# Substitutions at the Interface Between a Minibinder and a PKD Domain-Containing Protein

## The starting complex

The target was a PKD domain-containing protein from Aeromicrobium; the sequence used may be only one domain of it. PKD domains typically fold as a sandwich of beta strands. The binder was a 77-residue minibinder. All structures and outcomes described here were computed, not measured: the poses are predictions, and each variant was ranked by how its predicted interface scored.

Target sequence: MPALRARVQPTDEVLVNIPTIFYTEPQTLRRTVTLLGHQVSVIARPVVYTWHHGDGTTARTSRPGRPYPAKDVTHRYRDTGENLRIGVDTSYAVTYTVDGGPRQELSGTLTAVGPTTTIDVTEASPILTR

Starting binder sequence: MTEEEKIFNEKLKKALKKRGIKPSPAFLVIFLLIGEAKGYGDNVYFDNIEDVDSEEIAEIFKDLGDEFEEYLKKLKK

Backbone model:
Amino acid sequence: MPALRARVQPTDEVLVNIPTIFYTEPQTLRRTVTLLGHQVSVIARPVVYTWHHGDGTTARTSRPGRPYPAKDVTHRYRDTGENLRIGVDTSYAVTYTVDGGPRQELSGTLTAVGPTTTIDVTEASPILTR
Amino acid sequence: MTEEEKIFNEKLKKALKKRGIKPSPAFLVIFLLIGEAKGYGDNVYFDNIEDVDSEEIAEIFKDLGDEFEEYLKKLKK
């Protein structure tokens, strides 16, 4: 299952106390392989997103967010900073069948750690535009 | 069945037998998912999985993880 990249708006440089939009593009993994003579068929669906904002805080959502104009996953930075590492970890619910048997579900989740990117958090300036 | 498929599955049988592990369906599923993640280079972990002994899976991956990754890559063709 793929690790997902967190995306933000605005990109690269965000403003203190202005909501920063977070989102990612979720994927469902489907795979069938024969192991030890058994046909193993797996579906992994994303169910939880853990956002790392780079300022020491995290948030968990059941939704992947959406880009502007939606604001369903956001974060407000309170302090300026440079090279804040952001990312999202995606937790998958897993169902499977073996040899055409009944569909079963794993008791927990599988979490893929997303790659990080960096952003800078600055204060608004009346002479700067983006 | 290809010669590579036969070789990998015999190695898997041997590694499991050596350690006294009888693989459940859940074991095979998790083994597959970790192998897929390794092939992508992804960092993956399980939360609250009670269906398998994670140490048993880790021991088999010490033995066969690289070979399994290569095997899975060949199957995608």

In the starting pose, helix 2 of the binder lay across target strands rich in valine and leucine. Its Leu28, Val29, Leu32 and Leu33 met a greasy surface that included the target's Val33, Leu35, Val40, Val42 and Val94, while its Glu36 formed a salt bridge with the target's Arg31. Strand 1 of the binder ran beside a target strand, pairing backbone to backbone through Asn43 and Tyr45 with the target's Val113 and Thr111. The loop after it reached the target's Ser107, and helix 4 added Phe68, Leu72 and Leu75 near the target's Val33 and Leu35.

## Helix 2 and strand 1

The first variant carried four substitutions: leucine 28 to isoleucine, leucine 33 to tyrosine, glutamate 36 to arginine and valine 44 to alanine. In the parent, Leu28 touched the target's Leu35, His38 and Val40; Leu33 touched Val42, Val94 and Leu110; Glu36 paired with Arg31; and Val44 lay against Leu110 and Ala112.

This variant ranked far worse, so the starting design remained the parent. Tyr33 now hydrogen-bonded to the backbone of the target's Thr111 and Ala112, but Ala44 kept only a slight contact with Thr111, and Arg36 sat close to the target's Arg31. Repulsion between those two positive charges probably contributed, though the four effects cannot be separated.

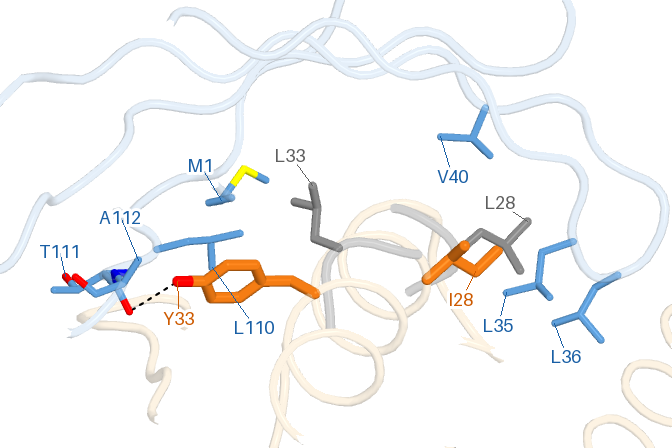
Close-up of leucine 33 to tyrosine and leucine 28 to isoleucine, with the old side chains gray, the new ones orange and target residues including Leu35, Val40, Leu110 and Thr111 blue. The close-ups each come from a single predicted structure, whose polar contacts are dashed; the discussion ignores those that don't recur across predictions.

The next variant made a single substitution, leucine 28 to valine, at the helix 2 position facing the target's Leu35, His38 and Val40.

It ranked worse, and the parent was kept. Val28 still met the target's Leu35 but no longer His38 or Val40, and the binder's Phe68 also lost its contact with Leu35. The likely reason is size: valine is shorter than leucine and covers less of this greasy patch.

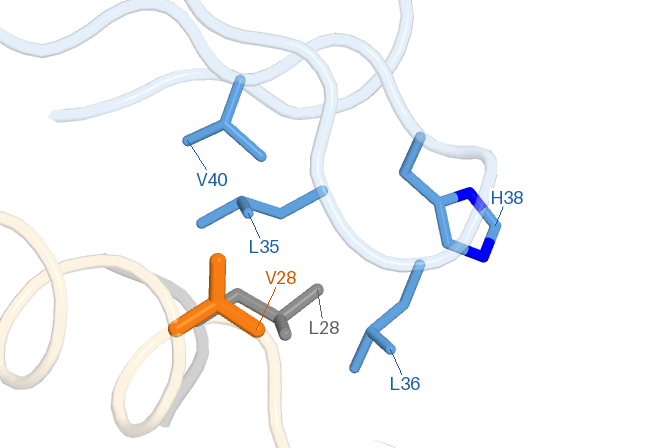
Close-up of leucine 28 to valine, with the target's Leu35, Leu36, His38 and Val40.

Another variant combined leucine 28 to phenylalanine, leucine 33 to glutamate, aspartate 42 to histidine and tyrosine 45 to lysine. Besides the two leucines already described, this altered Asp42, whose side chain hydrogen-bonded to the backbone of the target's Ala3, and Tyr45, which lay against the target's Thr111 and Val113.

The prediction was strongly harmful, and the substitutions were dropped. The binder could not be placed reliably on the target, so there are no new contacts to interpret. A charged glutamate facing valines and a leucine is a plausible contributor, but the group does not show which change mattered most.

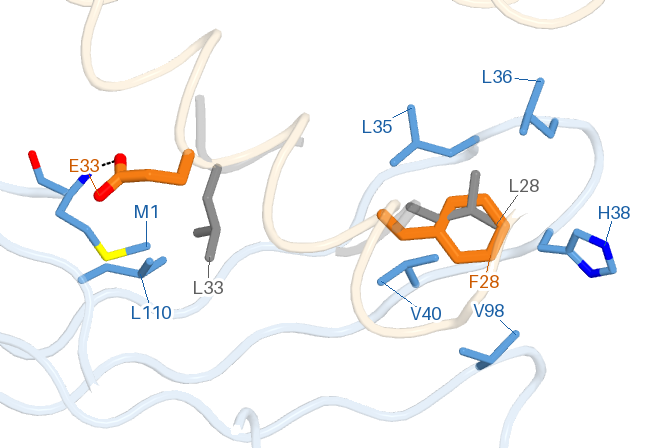
Close-up of leucine 33 to glutamate and leucine 28 to phenylalanine, with target residues including Leu35, Val40, Val98 and Leu110.

A further group joined leucine 28 to glutamine, aspartate 42 to leucine, asparagine 43 to tryptophan and isoleucine 49 to serine. Asn43 paired through its backbone with the target's Val113 and also rested against it; Ile49, in the loop after strand 1, covered the target's Leu106 and Gly108.

This variant, too, ranked far worse and left the parent unchanged. Again no dependable pose emerged. Two greasy side chains had become polar, which probably weakened the fit to a largely greasy surface, but no single substitution can be blamed.

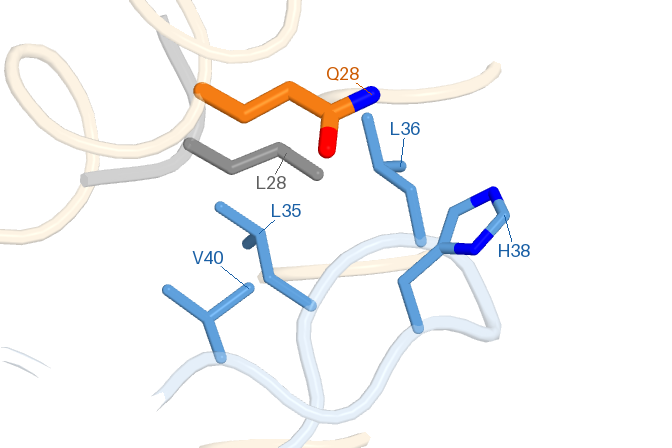
Close-up of leucine 28 to glutamine, with the target's Leu35, Leu36, His38 and Val40.

## Helix 4, helix 2 and the connecting loop

Leucine 75 to isoleucine was tried alone. Leu75 sits near the end of helix 4, against the target's Val33.

The variant ranked better and became the new parent. Ile75 still met Val33, while the backbone hydrogen bond from the binder's Leu72 to the target's Arg31 disappeared. The listed contacts therefore do not explain the gain.

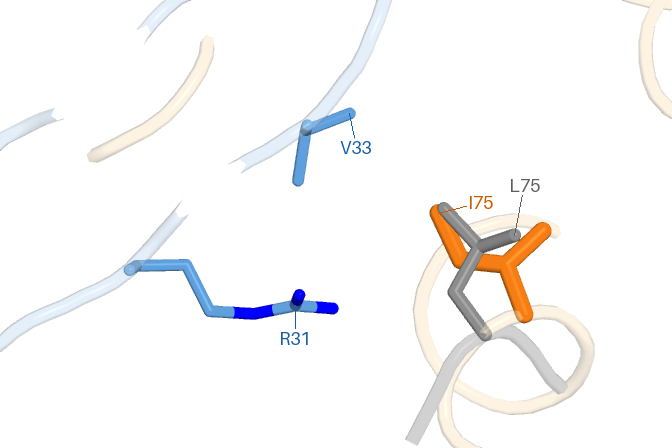
Close-up of leucine 75 to isoleucine, with the target's Arg31 and Val33.

Four substitutions came next: leucine 32 to serine, aspartate 42 to serine, glutamate 67 to aspartate and phenylalanine 68 to leucine. In this parent, Leu32 touched the target's Arg31, Val33 and Val42; Asp42 held the backbone of Ala3; Phe68 lay on Leu35; and Glu67 had no lasting contact with the target.

Together they were expected to make a weaker binder, and the parent stayed in place. Ser32 and Ser42 made only slight contacts, and Leu68 no longer met the target at all. The small, polar serine at position 32 probably gave up greasy contact, but its share of the loss is unknown.

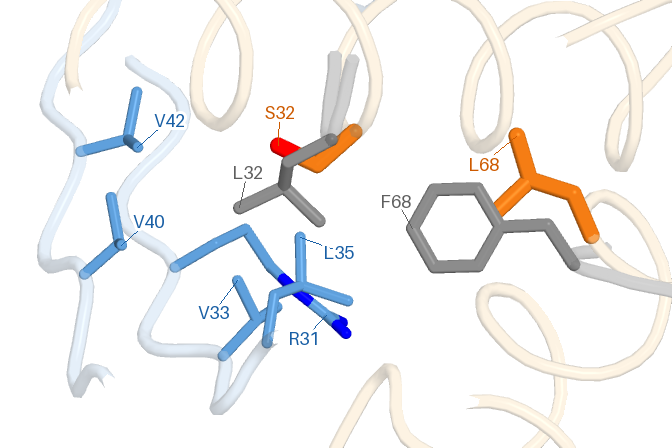
Close-up of leucine 32 to serine and phenylalanine 68 to leucine, with the target's Arg31, Val33, Leu35, Val40 and Val42.

Glutamate 36 to aspartate kept the negative charge on helix 2 but shortened the side chain that bridged to the target's Arg31.

It ranked worse and was not carried forward. Asp36 still formed the salt bridge, so the contacts at this position do not account for the drop. Elsewhere, the binder's Asn9 lost its packing against the target's Leu36.

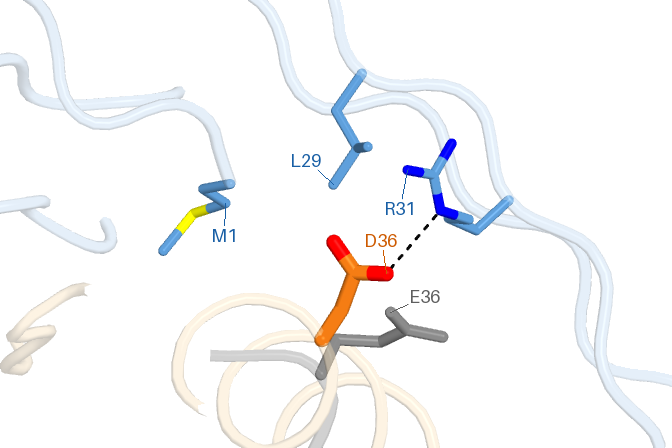
Close-up of glutamate 36 to aspartate, with the target's Met1, Leu29 and Arg31.

The loop was altered by aspartate 51 to leucine. Asp51 hydrogen-bonded to both the side chain and the backbone of the target's Ser107 and also rested against Leu106.

This substitution was predicted to be harmful, and the parent held. Leu51 had no lasting contact with the target. Leucine's side chain cannot form hydrogen bonds, which probably explains at least part of the loss beside a polar serine.

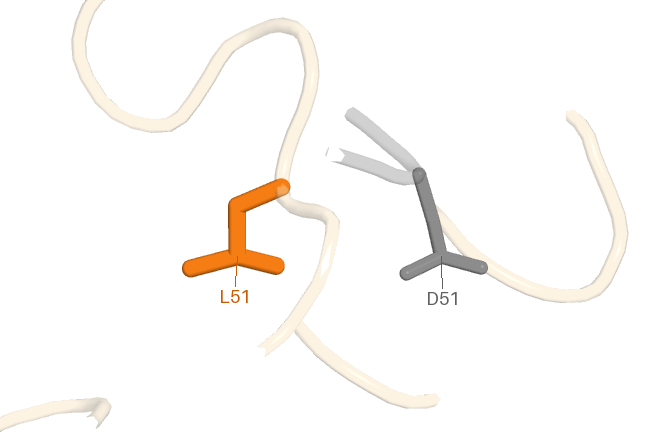
Close-up of aspartate 51 to leucine, with the old binder laid onto the new pose and no target residue close enough to be drawn.

Alanine 26 to aspartate placed an acid on helix 2, where the small Ala26 had only brushed the target's Tyr96 and Leu106.

The result was far worse, and alanine was retained. Asp26 did gain a hydrogen bond to Tyr96 and closer contact with both residues, yet the binder's Leu28 lost His38 and Val40. A likely reason is the cost of burying a negative charge near greasy side chains, which one new hydrogen bond need not repay.

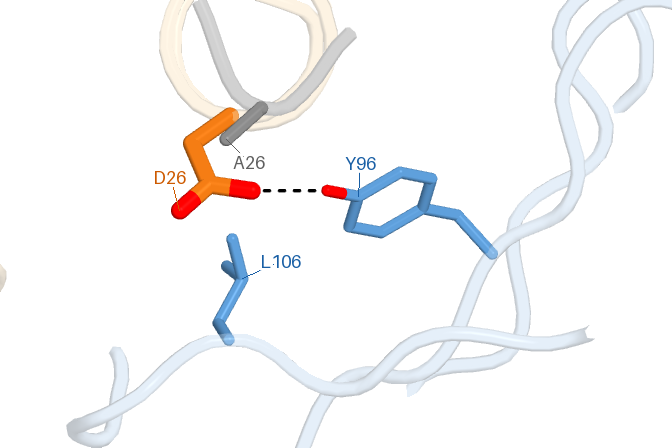
Close-up of alanine 26 to aspartate, with the target's Tyr96 and Leu106.

## Helix 1 beside Leu36

Asn9 on helix 1 hydrogen-bonded through its side chain to the backbone of the target's Leu36 and also rested against that residue. One variant changed asparagine 9 to aspartate.

The change looked harmless: the variant ranked about level with the parent, which was kept. Asp9 preserved both the hydrogen bond and the packing, a likely reason that little changed.

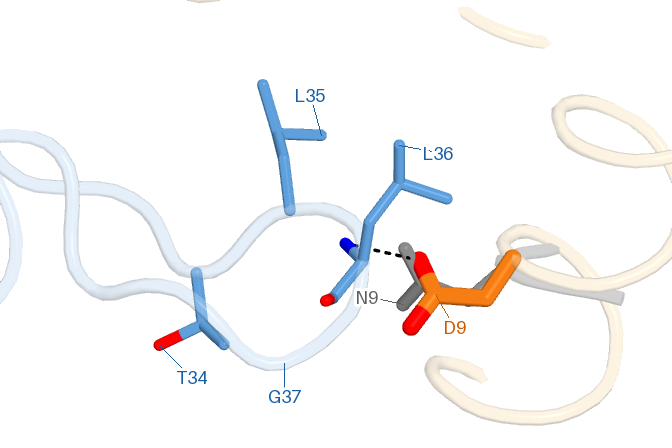
Close-up of asparagine 9 to aspartate, with the target's Thr34, Leu35, Leu36 and Gly37.

At the same position, asparagine 9 to leucine replaced the polar side chain with a greasy one of similar size.

Here the predicted loss was large, and Asn9 remained. Leu9 still touched the target's Leu36 but made no hydrogen bond, and the binder's Leu28 shifted off Leu35, His38 and Val40 onto Leu36. Losing the polar contact with the backbone probably hurt.

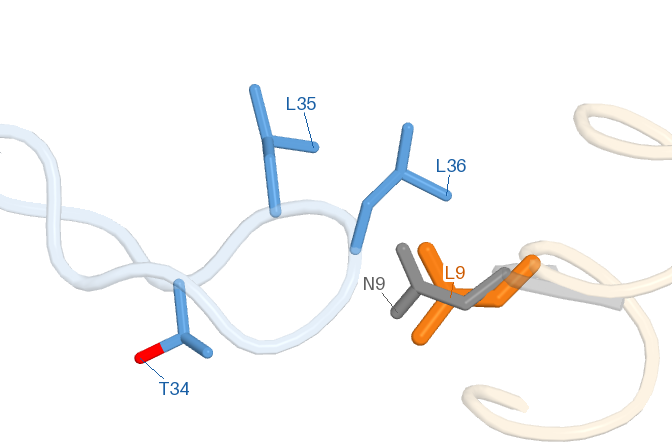
Close-up of asparagine 9 to leucine, with the target's Thr34, Leu35 and Leu36.

## The middle of helix 2

Leucine 32 to valine altered the residue that met the target's Arg31, Val33 and Val42.

The variant ranked worse, leaving the parent as it was. Val32 touched only Val33. As at position 28, the smaller side chain probably covered too little of the strands.

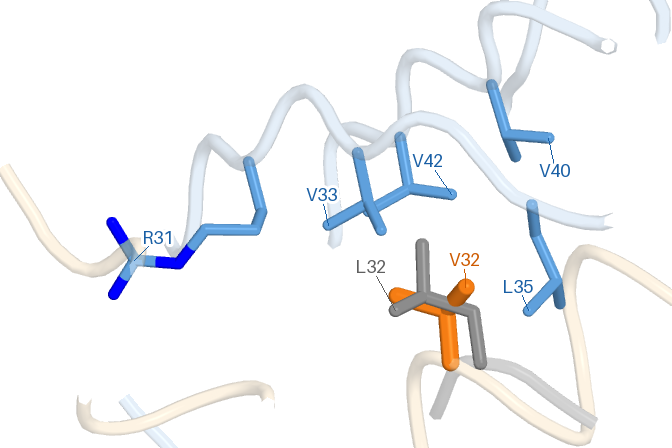
Close-up of leucine 32 to valine, with the target's Arg31, Val33, Leu35, Val40 and Val42.

Isoleucine then appeared at the same position in a group: leucine 32 to isoleucine, valine 44 to isoleucine, aspartate 47 to asparagine and lysine 77 to glutamine. Val44 lay against the target's Leu110 and Ala112. Asp47 paired through its backbone with Thr109 and hydrogen-bonded to Thr111, while Lys77 had no lasting contact.

The group was expected to be a stronger binder, and all four substitutions passed into the new parent. Ile32 reached the target's Val33, Leu35, Val40 and Val42; Ile44 and Asn47 kept the contacts of the residues they replaced; Gln77 remained clear of the target. Broader greasy contact at position 32 may have helped, but the gain belongs to the group.

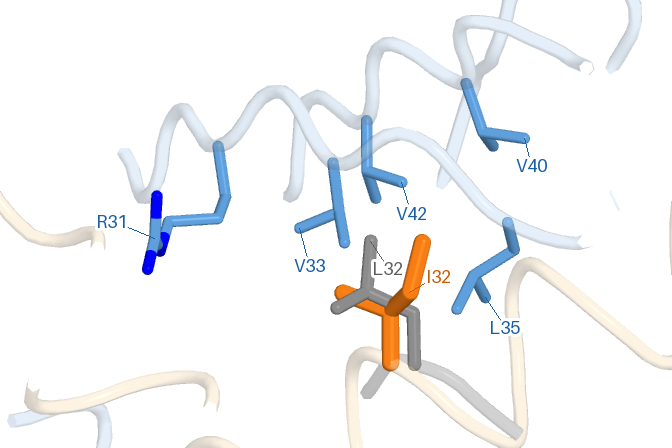
Close-up of leucine 32 to isoleucine, with the target's Arg31, Val33, Leu35, Val40 and Val42.

## Helix 4 and the end of helix 2

Leucine 72 to isoleucine was a single substitution on helix 4. Leu72 rested against the target's Val33, and its backbone hydrogen-bonded to Arg31.

It ranked worse, so Leu72 stayed. Ile72 kept neither contact, and the binder's Ile32 also lost touch with the target's Val42. Isoleucine is as greasy as leucine, so the difference probably lies in its branched shape.

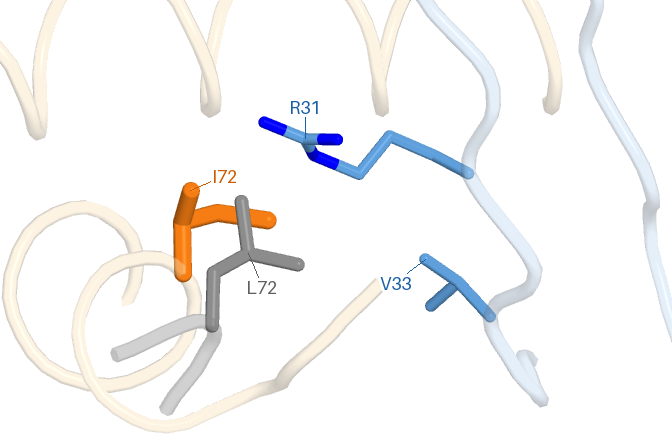
Close-up of leucine 72 to isoleucine, with the target's Arg31 and Val33.

Tyrosine 40 to isoleucine removed an aromatic ring near the end of helix 2, where Tyr40 only grazed the target's Met1.

The prediction was again for a weaker binder, and the parent was unchanged. Ile40 grazed Met1 much as tyrosine had, so the local contacts do not explain the result.

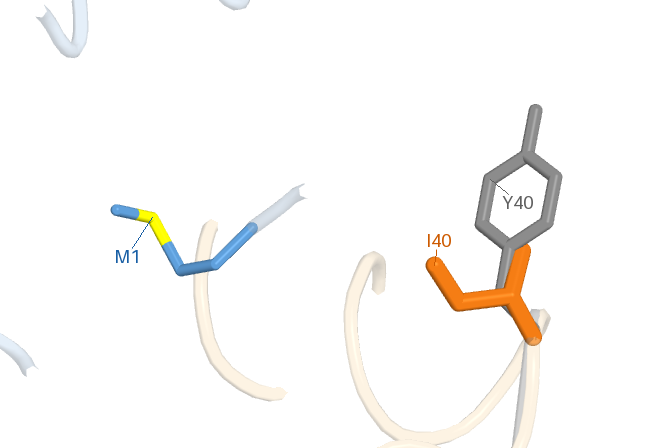
Close-up of tyrosine 40 to isoleucine, with the target's Met1.

## Position 33 and its surroundings

Leucine 33 to phenylalanine enlarged the greasy residue on helix 2 that faced the target's Val42, Val94 and Leu110.

The variant ranked better and became the parent. Phe33 kept Leu110 and gained Pro2, Leu29, Ala44 and Tyr92, while giving up Val42 and Val94. The larger aromatic side chain probably filled more of this greasy site.

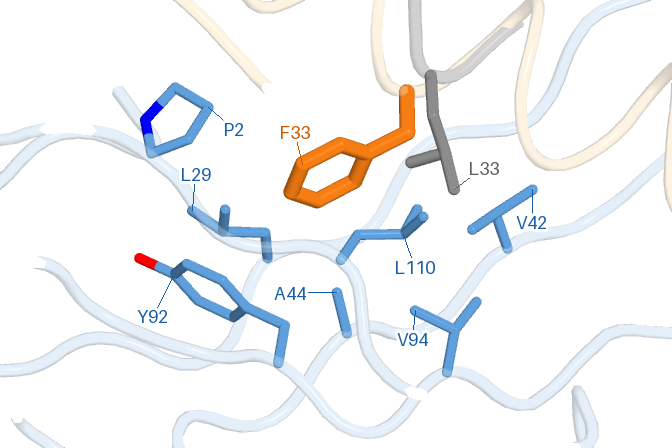
Close-up of leucine 33 to phenylalanine, with target residues including Pro2, Leu29, Ala44, Tyr92 and Leu110.

From that parent, one variant combined phenylalanine 33 to isoleucine, asparagine 43 to arginine, lysine 76 to phenylalanine and glutamine 77 to glutamate. Phe33 had the contacts just described, Asn43 paired through its backbone with the target's Val113, and Lys76 and Gln77 only skimmed Arg31.

It ranked far worse, and the parent was retained. Ile33 met only Met1 and Leu110. Arg43 kept the backbone pairing, Phe76 gained Val33, and Glu77 lost its slight contact. The smaller side chain at position 33 probably cost greasy contact, although the other three changes may have contributed.

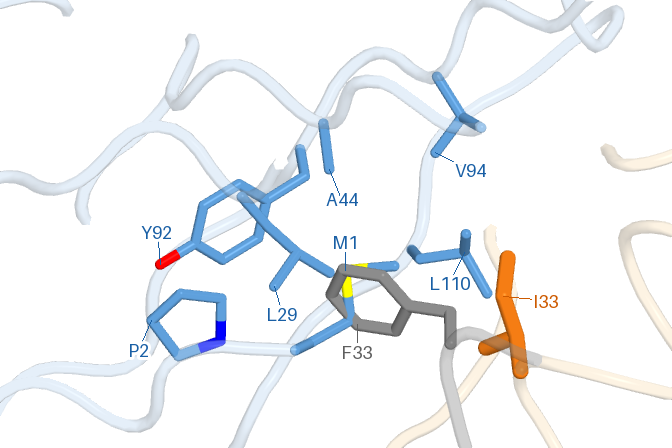
Close-up of phenylalanine 33 to isoleucine, with target residues including Met1, Pro2, Leu29, Ala44, Tyr92 and Leu110.

## The best design

The best design was the parent with Phe33. It differed from the start by Ile32, Phe33, Ile44, Asn47, Ile75 and Gln77, ranked far better than the start, and had a confidently predicted interface.

Final binder sequence: MTEEEKIFNEKLKKALKKRGIKPSPAFLVIFIFIGEAKGYGDNIYFNNIEDVDSEEIAEIFKDLGDEFEEYLKKIKQ

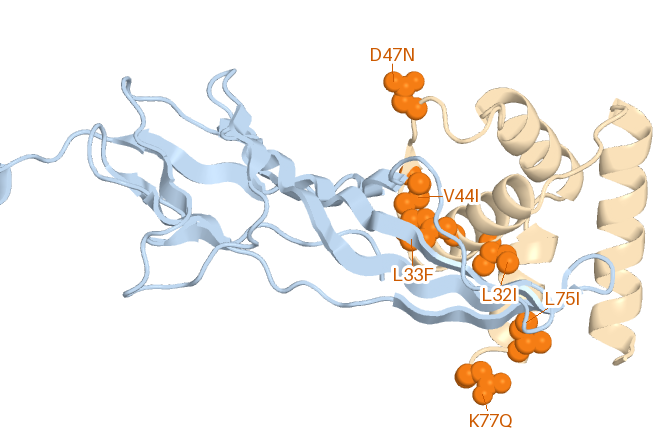
The whole final complex, with the target pale blue, the binder pale orange and the side chains that differ from the start shown as orange spheres.

## What this target wants from a binder

The predictions favor a greasy helix laid across the target's strands, bordered by a few well-placed polar contacts. Along helix 2, position 28 suits leucine; valine alone ranked worse. Position 33 favors phenylalanine over leucine, while tyrosine, glutamate and isoleucine appeared there only in losing groups. Position 32 calls for a greasy side chain larger than valine; isoleucine is promising but was tested only alongside other changes. Position 26 is better small and uncharged, and position 40 better as tyrosine than isoleucine.

Polar contacts matter at the edges. Position 36 favors glutamate opposite the target's Arg31; aspartate ranked worse, and arginine brought like charges together in a losing group. Position 9 needs a side chain that can hydrogen-bond to the backbone at Leu36: asparagine and aspartate ranked alike, while leucine did far worse. Aspartate at position 51 suits Ser107 better than leucine does.

On helix 4, the predictions favor leucine at 72 but isoleucine at 75, so similar side chains are not interchangeable. Strand 1 contributes backbone pairing at positions 43 and 45, with greasy cover from position 44, but its substitutions were tested only in groups, and so were those at 42, 49 and 68. The clearest things to avoid are a charge at position 26, a greasy residue in place of the polar ones at 9 and 51, and a trimmed side chain at 28 or 32.